A phenylalanine on a strand near the target's N terminus sat at the heart of this site, with several binder side chains gathered around its ring. The target was a DUF960 domain-containing protein from Staphylococcaceae, and its partner was a 76-residue minibinder.

Here is the target: MKKFTTKTINHLVPKNVQSTLFSLVEKREIEYSRLFNKKPDYLSVFSLKILPNEIKIIFTQEDPEFNQIMTIKNSEYFAIDKIYIFRDDKSDDSFLTMLTPEEY

And here is the starting design: MTKKETNQVVKEFEPFFKKEFNGKKVLEPEVEPMSERNGVTRYLVKFRLEGEKDVHYVLLQKDNGKPVKLTDYEPV

This is the structural model for those sequences.
Amino acid sequence: MKKFTTKTINHLVPKNVQSTLFSLVEKREIEYSRLFNKKPDYLSVFSLKILPNEIKIIFTQEDPEFNQIMTIKNSEYFAIDKIYIFRDDKSDDSFLTMLTPEEY
Amino acid sequence: MTKKETNQVVKEFEPFFKKEFNGKKVLEPEVEPMSERNGVTRYLVKFRLEGEKDVHYVLLQKDNGKPVKLTDYEPV
């Protein structure tokens, strides 16, 4: 699946955090489609709480409702606490874009 | 998308391209329409800038038919 970020995301968010969030969406896509033979919500919302040595991630989708909370190790501070990933299937290829809520 | 349609989209967003890329000429644009939702239309545009080797990507957005922004994208 093709993946894009905005320049803002690429500049502000550590690469390991970017990879983790993309992986969470891809895993959600696979698991939901396997269980229900259809695609989950195209919009994924990530709320981040950045702590000295970890990030608490709240991953939500609205329709169907989905909520997942997890923690990852992280030593880098970054000045963004909310990230969107959306999927577009209309083109020749499906792709994911990571961006800020203001860029959506 | 046809060449005519591609050129029209790029023309509609010309002020946004000029601002973002310091008036550099946009070469070989390819436009892919994305899903339209709630009156918001988005286009993914692949292009080159004059004097540059690398490909650029931008997302163009219209709200209810009106061009409103250009966001610079990077492939992962």
């Amino acid at each position: 699946m093709k993946k894009f970020t905005t320049k803002t995301i690429n500049h502000l968010v550590p690469k390991n955090v970017q990879s983790t969030l993309f992986s969470l969406v891809e895993k959600r896509e696979i698991e939901y489609s396997r269980l229900f033979n259809k695609k989950p919500d195209y919009l994924s919302v990530f709320s981040l709480k950045i702590l000295p040595n970890e990030i608490k991630i709240i991953f939500t989708q609205e329709d169907p409702e989905f909520n997942q909370i997890m923690t990852i190790k992280n030593s880098e501070y970054f000045a963004i606490d909310k990230i969107y990933i959306f999927r577009d299937d209309k083109s020749d290829d499906s792709f994911l874009t990571m961006l800020t809520p203001e860029e959506y | 998308m046809t060449k005519k349609e591609t050129n029209q989209v790029v023309k509609e967003f010309e002020p946004f391209f000029k601002k973002e890329f310091n008036g550099k000429k946009v070469l070989e644009p390819e436009v892919e329409p994305m899903s339209e939702r709630n009156g918001v239309t988005r286009y993914l545009v692949k292009f080159r800038l004059e004097g540059e080797k690398d490909v650029h990507y931008v997302l163009l957005q219209k709200d209810n038919g009106k061009p409103v922004k250009l966001t610079d994208y990077e492939p992962v």

That phenylalanine was the target's F4. At the outset, the binder's fourth strand and tail ran alongside it, pairing backbone to backbone with target K3, T5 and K7, while the binder's first strand reached a second patch around target F86, D88 and F95. Keep in mind that every structure and binding outcome here was computed, and none was measured.

## Variant 1: E32L

Under the E32L variant, interaction with the target was predicted to be favoured. The glutamate, on the binder's first strand, had hydrogen-bonded to target S91, whereas the leucine found no steady partner. The contacts don't explain the gain, though removing a negative charge near the target's aspartates may have helped. This became the current lead.

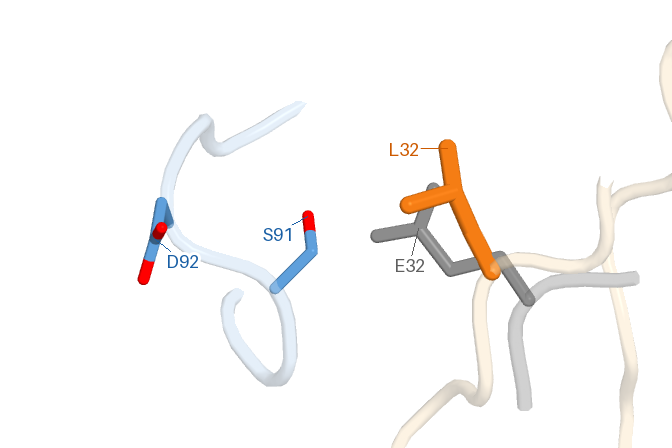
E32L near target S91 and D92, with the old side chain in gray, the new one in orange and target residues in blue. These views use one predicted model apiece and draw its polar contacts as dashes; the text follows the consensus of the predictions, so the two can differ.

## Variant 2: D72L

As a result of D72L, a great deal of predicted affinity was gained. In the current lead, this fourth-strand aspartate had paired its backbone with target K7 and rested against that lysine, and leucine did both too. Plausibly, a hydrophobic side chain better suited the lysine's long hydrocarbon stem, and leucine is also more at home in a strand. The mutation was carried forward.

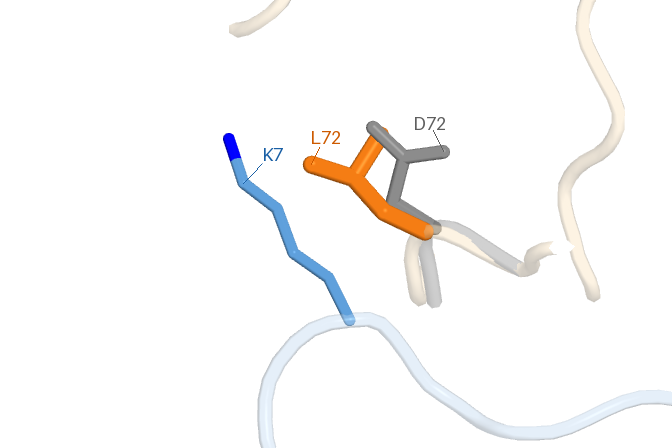
D72L beside target K7.

## Variant 3: L44N

Once L44N was made, the modelled interaction was severely undermined. From the second strand, leucine had touched two target rings, F4 and F95. Asparagine left both for a hydrogen bond to target D88, and binder M34 lost its contacts as well. A polar bond was apparently poor compensation for uncovering an aromatic surface, and the leucine stayed.

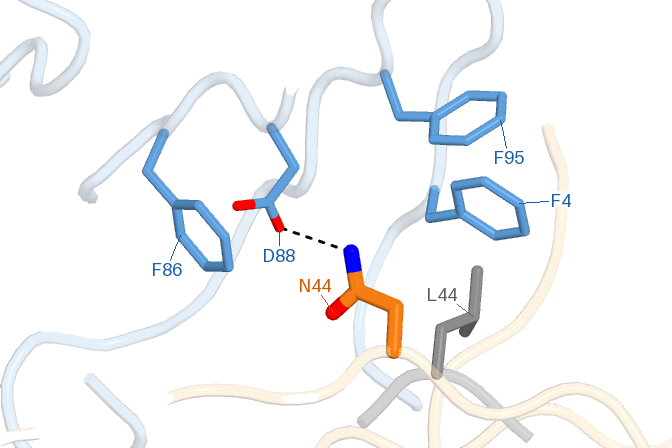
L44N among target F4, F86, D88 and F95.

## Variant 4: K69Y

Under K69Y, binding was predicted to be strongly disfavoured. The fourth-strand lysine had hydrogen-bonded to the backbone of target E102 and E103, but tyrosine only grazed E102. Further along, binder E74 let go of target K7 and N10. A flexible, positively charged side chain probably suited this acidic helix end much better than a stiff ring, and the mutation was dropped.

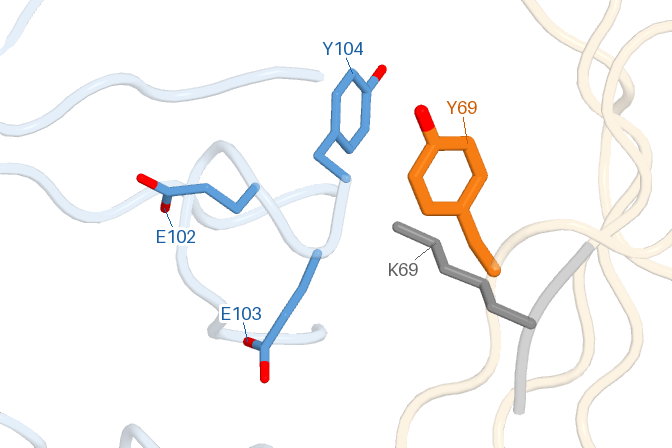
K69Y near target E102, E103 and Y104.

## Variant 5: T71R

As a result of T71R, much predicted affinity was lost. Threonine, also on the fourth strand, had nestled against target T6 and E103. Arginine formed a salt bridge with E103 but left T6, while binder K69 and L72 lost their hydrogen bonds to the target backbone. The long side chain seems to have bought one interaction by unseating its neighbours, and it was not kept.

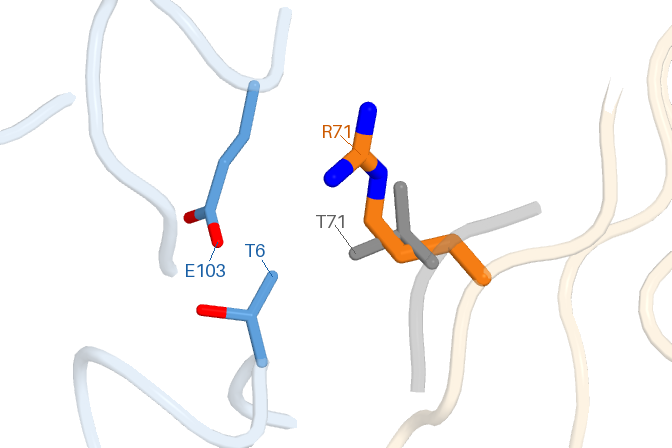
T71R with target T6 and E103.

## Variant 6: V76N

Once V76N was made, the computed interaction was weakened. The binder's terminal valine had lain against target K3, F4 and F22. Asparagine kept the backbone bond to K3 and added a hydrogen bond to target Q18, but no longer touched F4. Nonpolar cover for that ring was probably worth more than the new bond. Valine remained.

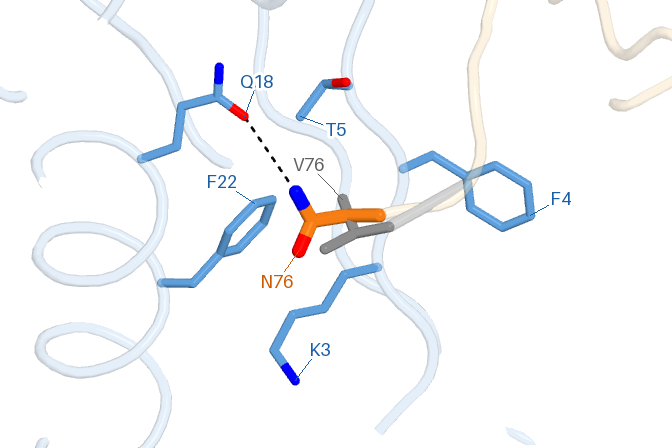
V76N among target K3, F4, Q18 and F22.

## Variant 7: Y73L

Under Y73L, the modelled interaction was favoured. The fourth-strand tyrosine had contacted target F4, T6 and T97, hydrogen-bonding to the last of these. Leucine held only F4 and T6, and binder E74 lost its contacts with target K7 and N10. Those losses don't account for an improvement, but perhaps a smaller aliphatic group fitted more comfortably. This variant became the current lead.

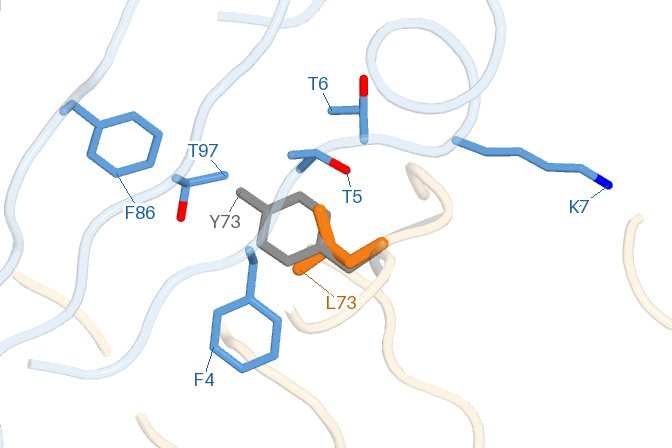
Y73L facing target F4, T6 and T97.

## Variant 8: T71I

With T71I, predicted affinity was lost. Isoleucine met target T6 and E103 just as threonine had, so the local contacts give no clear reason. Taken with the arginine result, this suggests that the position preferred threonine's small size, its hydroxyl, or both. The current lead stood.

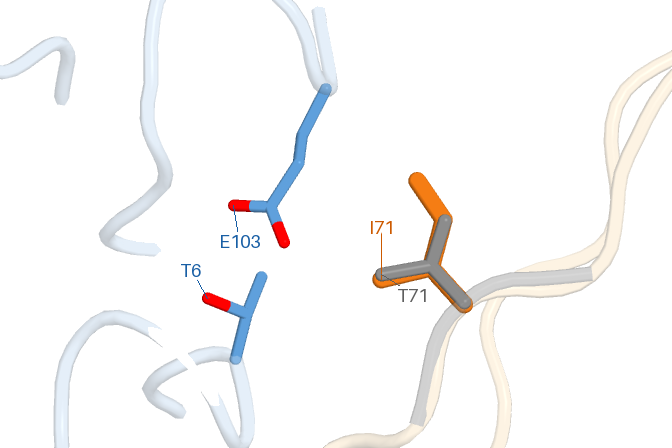
T71I against target T6 and E103.

## Variant 9: R42F

Once R42F was made, the predicted interaction was undermined. Both side chains leaned from the second strand onto target Y104. Nearby, binder M34 gave up target F86, D88 and F95, and binder P33 picked up the latter two. A broad, rigid ring may have been harder to accommodate than a flexible chain, so arginine stayed in place.

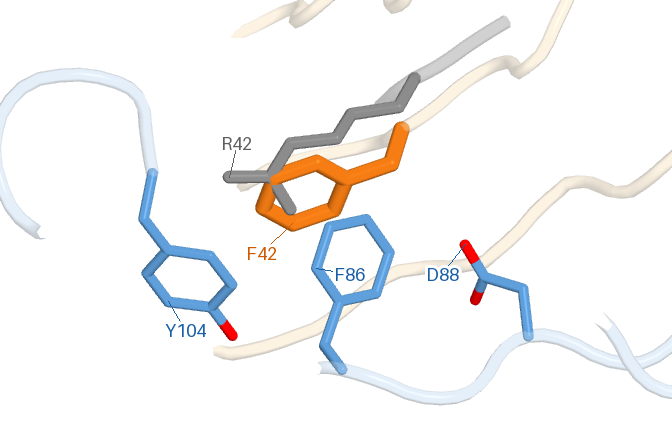
R42F near target F86, D88 and Y104.

## Variant 10: P75T

Under P75T, modelled binding was essentially unaffected. At the end of the fourth strand, threonine touched target F4 as proline had, suggesting that this contact did not require proline's ring. The current lead was unchanged.

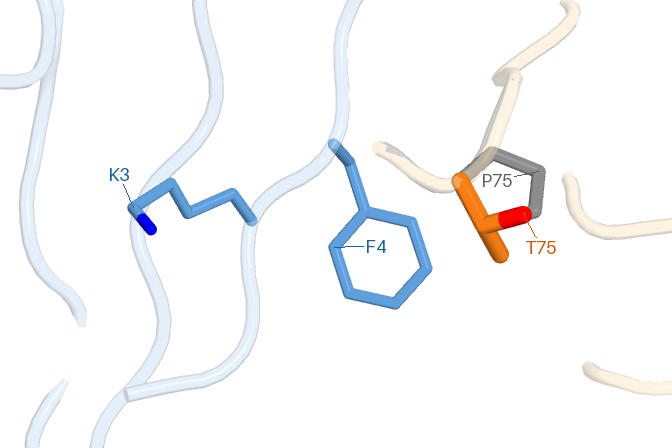
P75T beside target K3 and F4.

## Variant 11: P75E

As a result of P75E, predicted affinity was neither clearly gained nor lost. Glutamate also took over proline's contact with target F4, but it formed no salt bridge with the target's nearby lysines. It was not adopted.

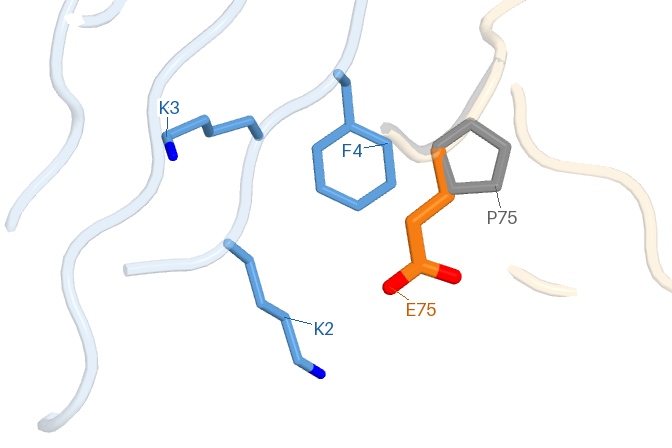
P75E with target K2, K3 and F4.

## Variant 12: R42V

Once R42V was made, the computed interaction remained much as in the current lead. Valine touched target F86 where arginine had touched target Y104. The binder's first strand also rearranged: M34 disengaged, the backbone of V31 and L32 bonded to target K90, and P33 met target D88. A positive charge at binder position 42 thus seemed dispensable, but the mutation was not carried forward.

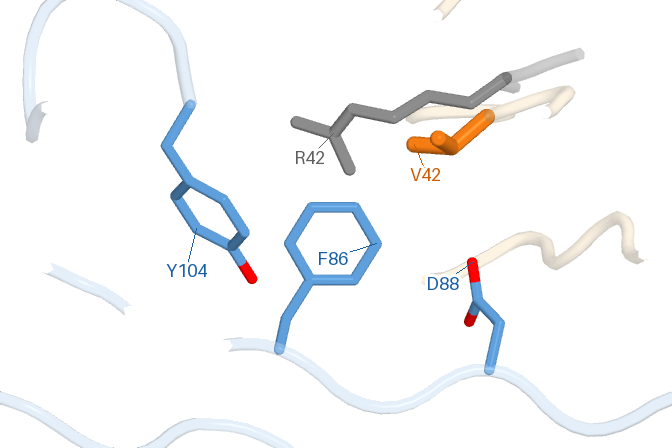
R42V among target F86, D88 and Y104.

## Variant 13: L32M

Under L32M, the predicted interaction was about the same. By this stage the binder's leucine had settled against target S91 and F95, and methionine retained only F95. Either hydrophobic chain appeared adequate beside that ring, and leucine was kept.

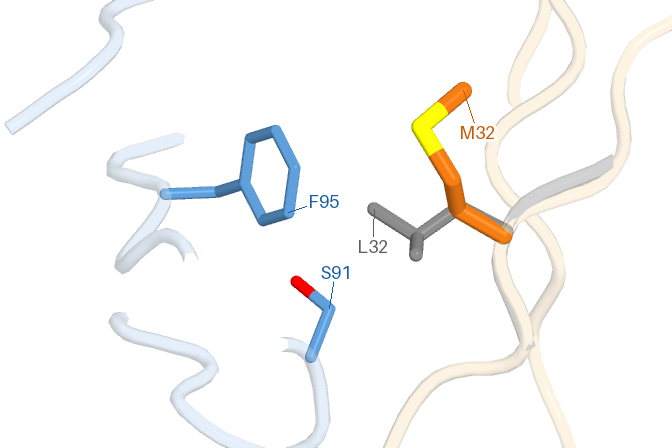
L32M near target S91 and F95.

## Variant 14: R37V

With R37V, there was no real gain or loss of modelled affinity. Valine preserved the first-strand arginine's contact with target Y42, which suggests that nonpolar surface was enough there. The strand traded its M34 contacts for new ones just as it had under R42V. The current lead stayed as it was.

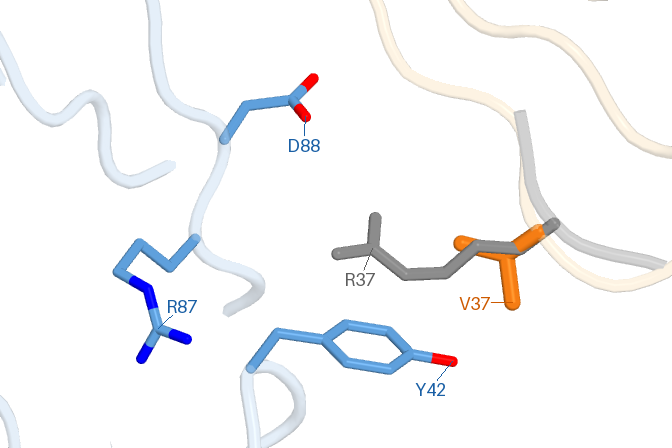
R37V with target Y42, R87 and D88.

## Variant 15: P75A

Once P75A was made, the predicted interaction was preserved. Even alanine maintained proline's contact with target F4, so the contact probably depended more on the strand's placement than on the side chain. Proline was retained.

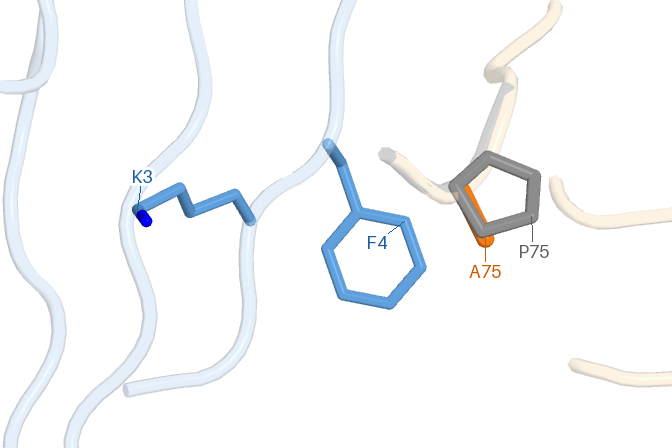
P75A next to target K3 and F4.

## Variant 16: M34I

Under M34I, binding was computed to be disfavoured. The first-strand methionine had spanned target F86, D88 and F95. Isoleucine missed F95, and binder K69 lost its bond to the backbone of target E103. Other variants had shed the methionine's contacts at no clear cost, so the trouble may have been fitting a branched side chain here. The mutation was set aside.

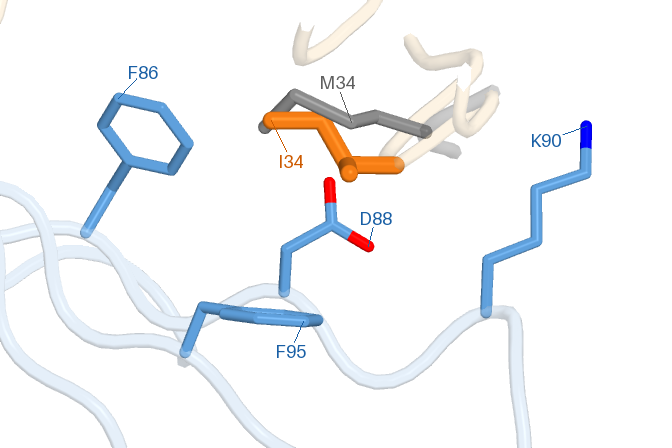
M34I among target F86, D88, K90 and F95.

## Variant 17: Q61M

As a result of Q61M, predicted affinity was gained. The third-strand glutamine had only brushed target E103 and Y104, whereas methionine settled against Y104. The first strand again swapped its M34 contacts for others with target K90 and D88. Since that swap had also occurred in neutral variants, the likelier cause was methionine's sulfur-bearing chain meeting an aromatic ring. This became the current lead.

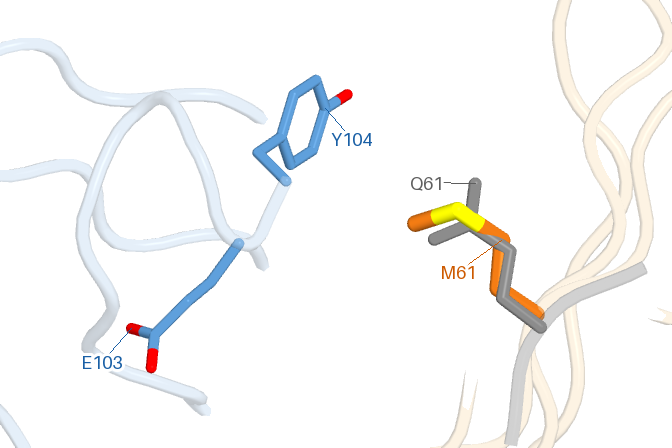
Q61M beside target E103 and Y104.

## Variant 18: P33D

Once P33D was made, the modelled interaction was weakened. The first-strand proline had rested on target D88 and F95. Aspartate kept both contacts and added hydrogen bonds to target D89, K90 and S91, but binder V31 and L32 lost their backbone bonds to K90. The new bonds may not have repaid that loss, or the cost of placing a carboxylate among acidic residues. Proline stayed.

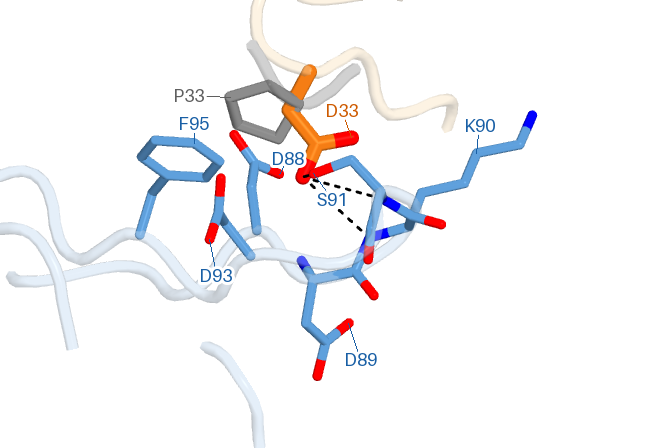
P33D with target D88, D89, K90, S91 and F95.

## Variant 19: R42K

Under R42K, predicted binding was essentially unaffected. In the current lead, arginine now lay against both target F86 and Y104, and lysine did the same, presumably through a similar hydrocarbon stem. The mutation was not taken up.

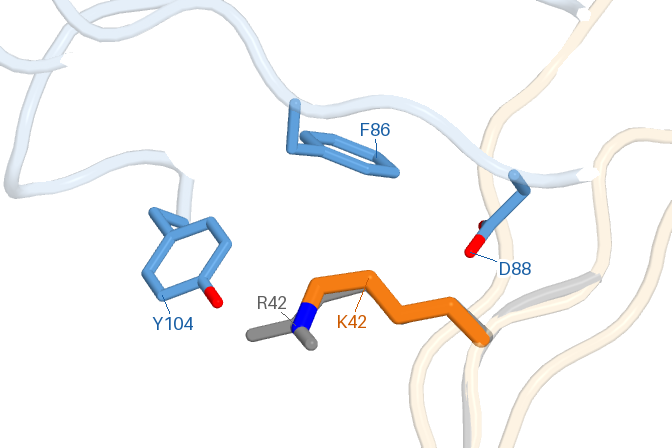
R42K near target F86, D88 and Y104.

## What this target wanted

The best design overall was variant 17, carrying E32L+D72L+Y73L+Q61M. It was predicted to bind far better than the starting design, and its interface was modelled with confidence.

Here is its sequence: MTKKETNQVVKEFEPFFKKEFNGKKVLEPEVLPMSERNGVTRYLVKFRLEGEKDVHYVLLMKDNGKPVKLTLLEPV

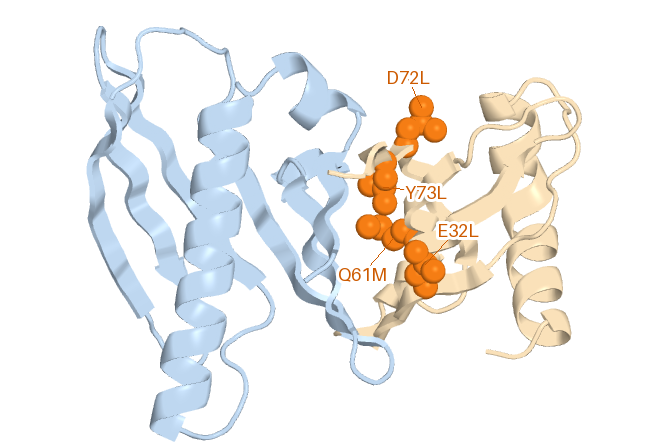
The whole final complex, with the target in pale blue, the binder in pale orange and the side chains that differ from the start as orange spheres.

So what should you take away? The predictions favoured a binder whose fourth strand and tail paired with the backbone of target K3, T5 and K7, supported by nonpolar side chains. That meant leucine at binder position 72 against target K7, and aliphatic residues at 44, 73 and 76 around target F4. Binder Y57 also touched that ring but was never varied.

Toward the target's C terminus, the predictions favoured lysine at binder position 69 to reach the backbone of target E102, a small threonine at 71 against target T6 and E103, and methionine at 61 on target Y104. On the binder's first strand, they preferred leucine or methionine at 32, proline over aspartate at 33, and methionine over isoleucine at 34. There was more freedom elsewhere in the binder: position 75 accepted everything tried, 37 accepted valine, and 42 accepted valine or lysine.

The choices to avoid, by these predictions, were asparagine at binder positions 44 and 76, an aromatic ring at 42 or 69, a larger side chain at 71, and acidic residues at 32, 33 and 72. And be wary of judging a mutation by the bonds it adds. Several variants gained a hydrogen bond or salt bridge and still lost predicted affinity, while every mutation carried forward replaced a charged or polar group with a nonpolar one.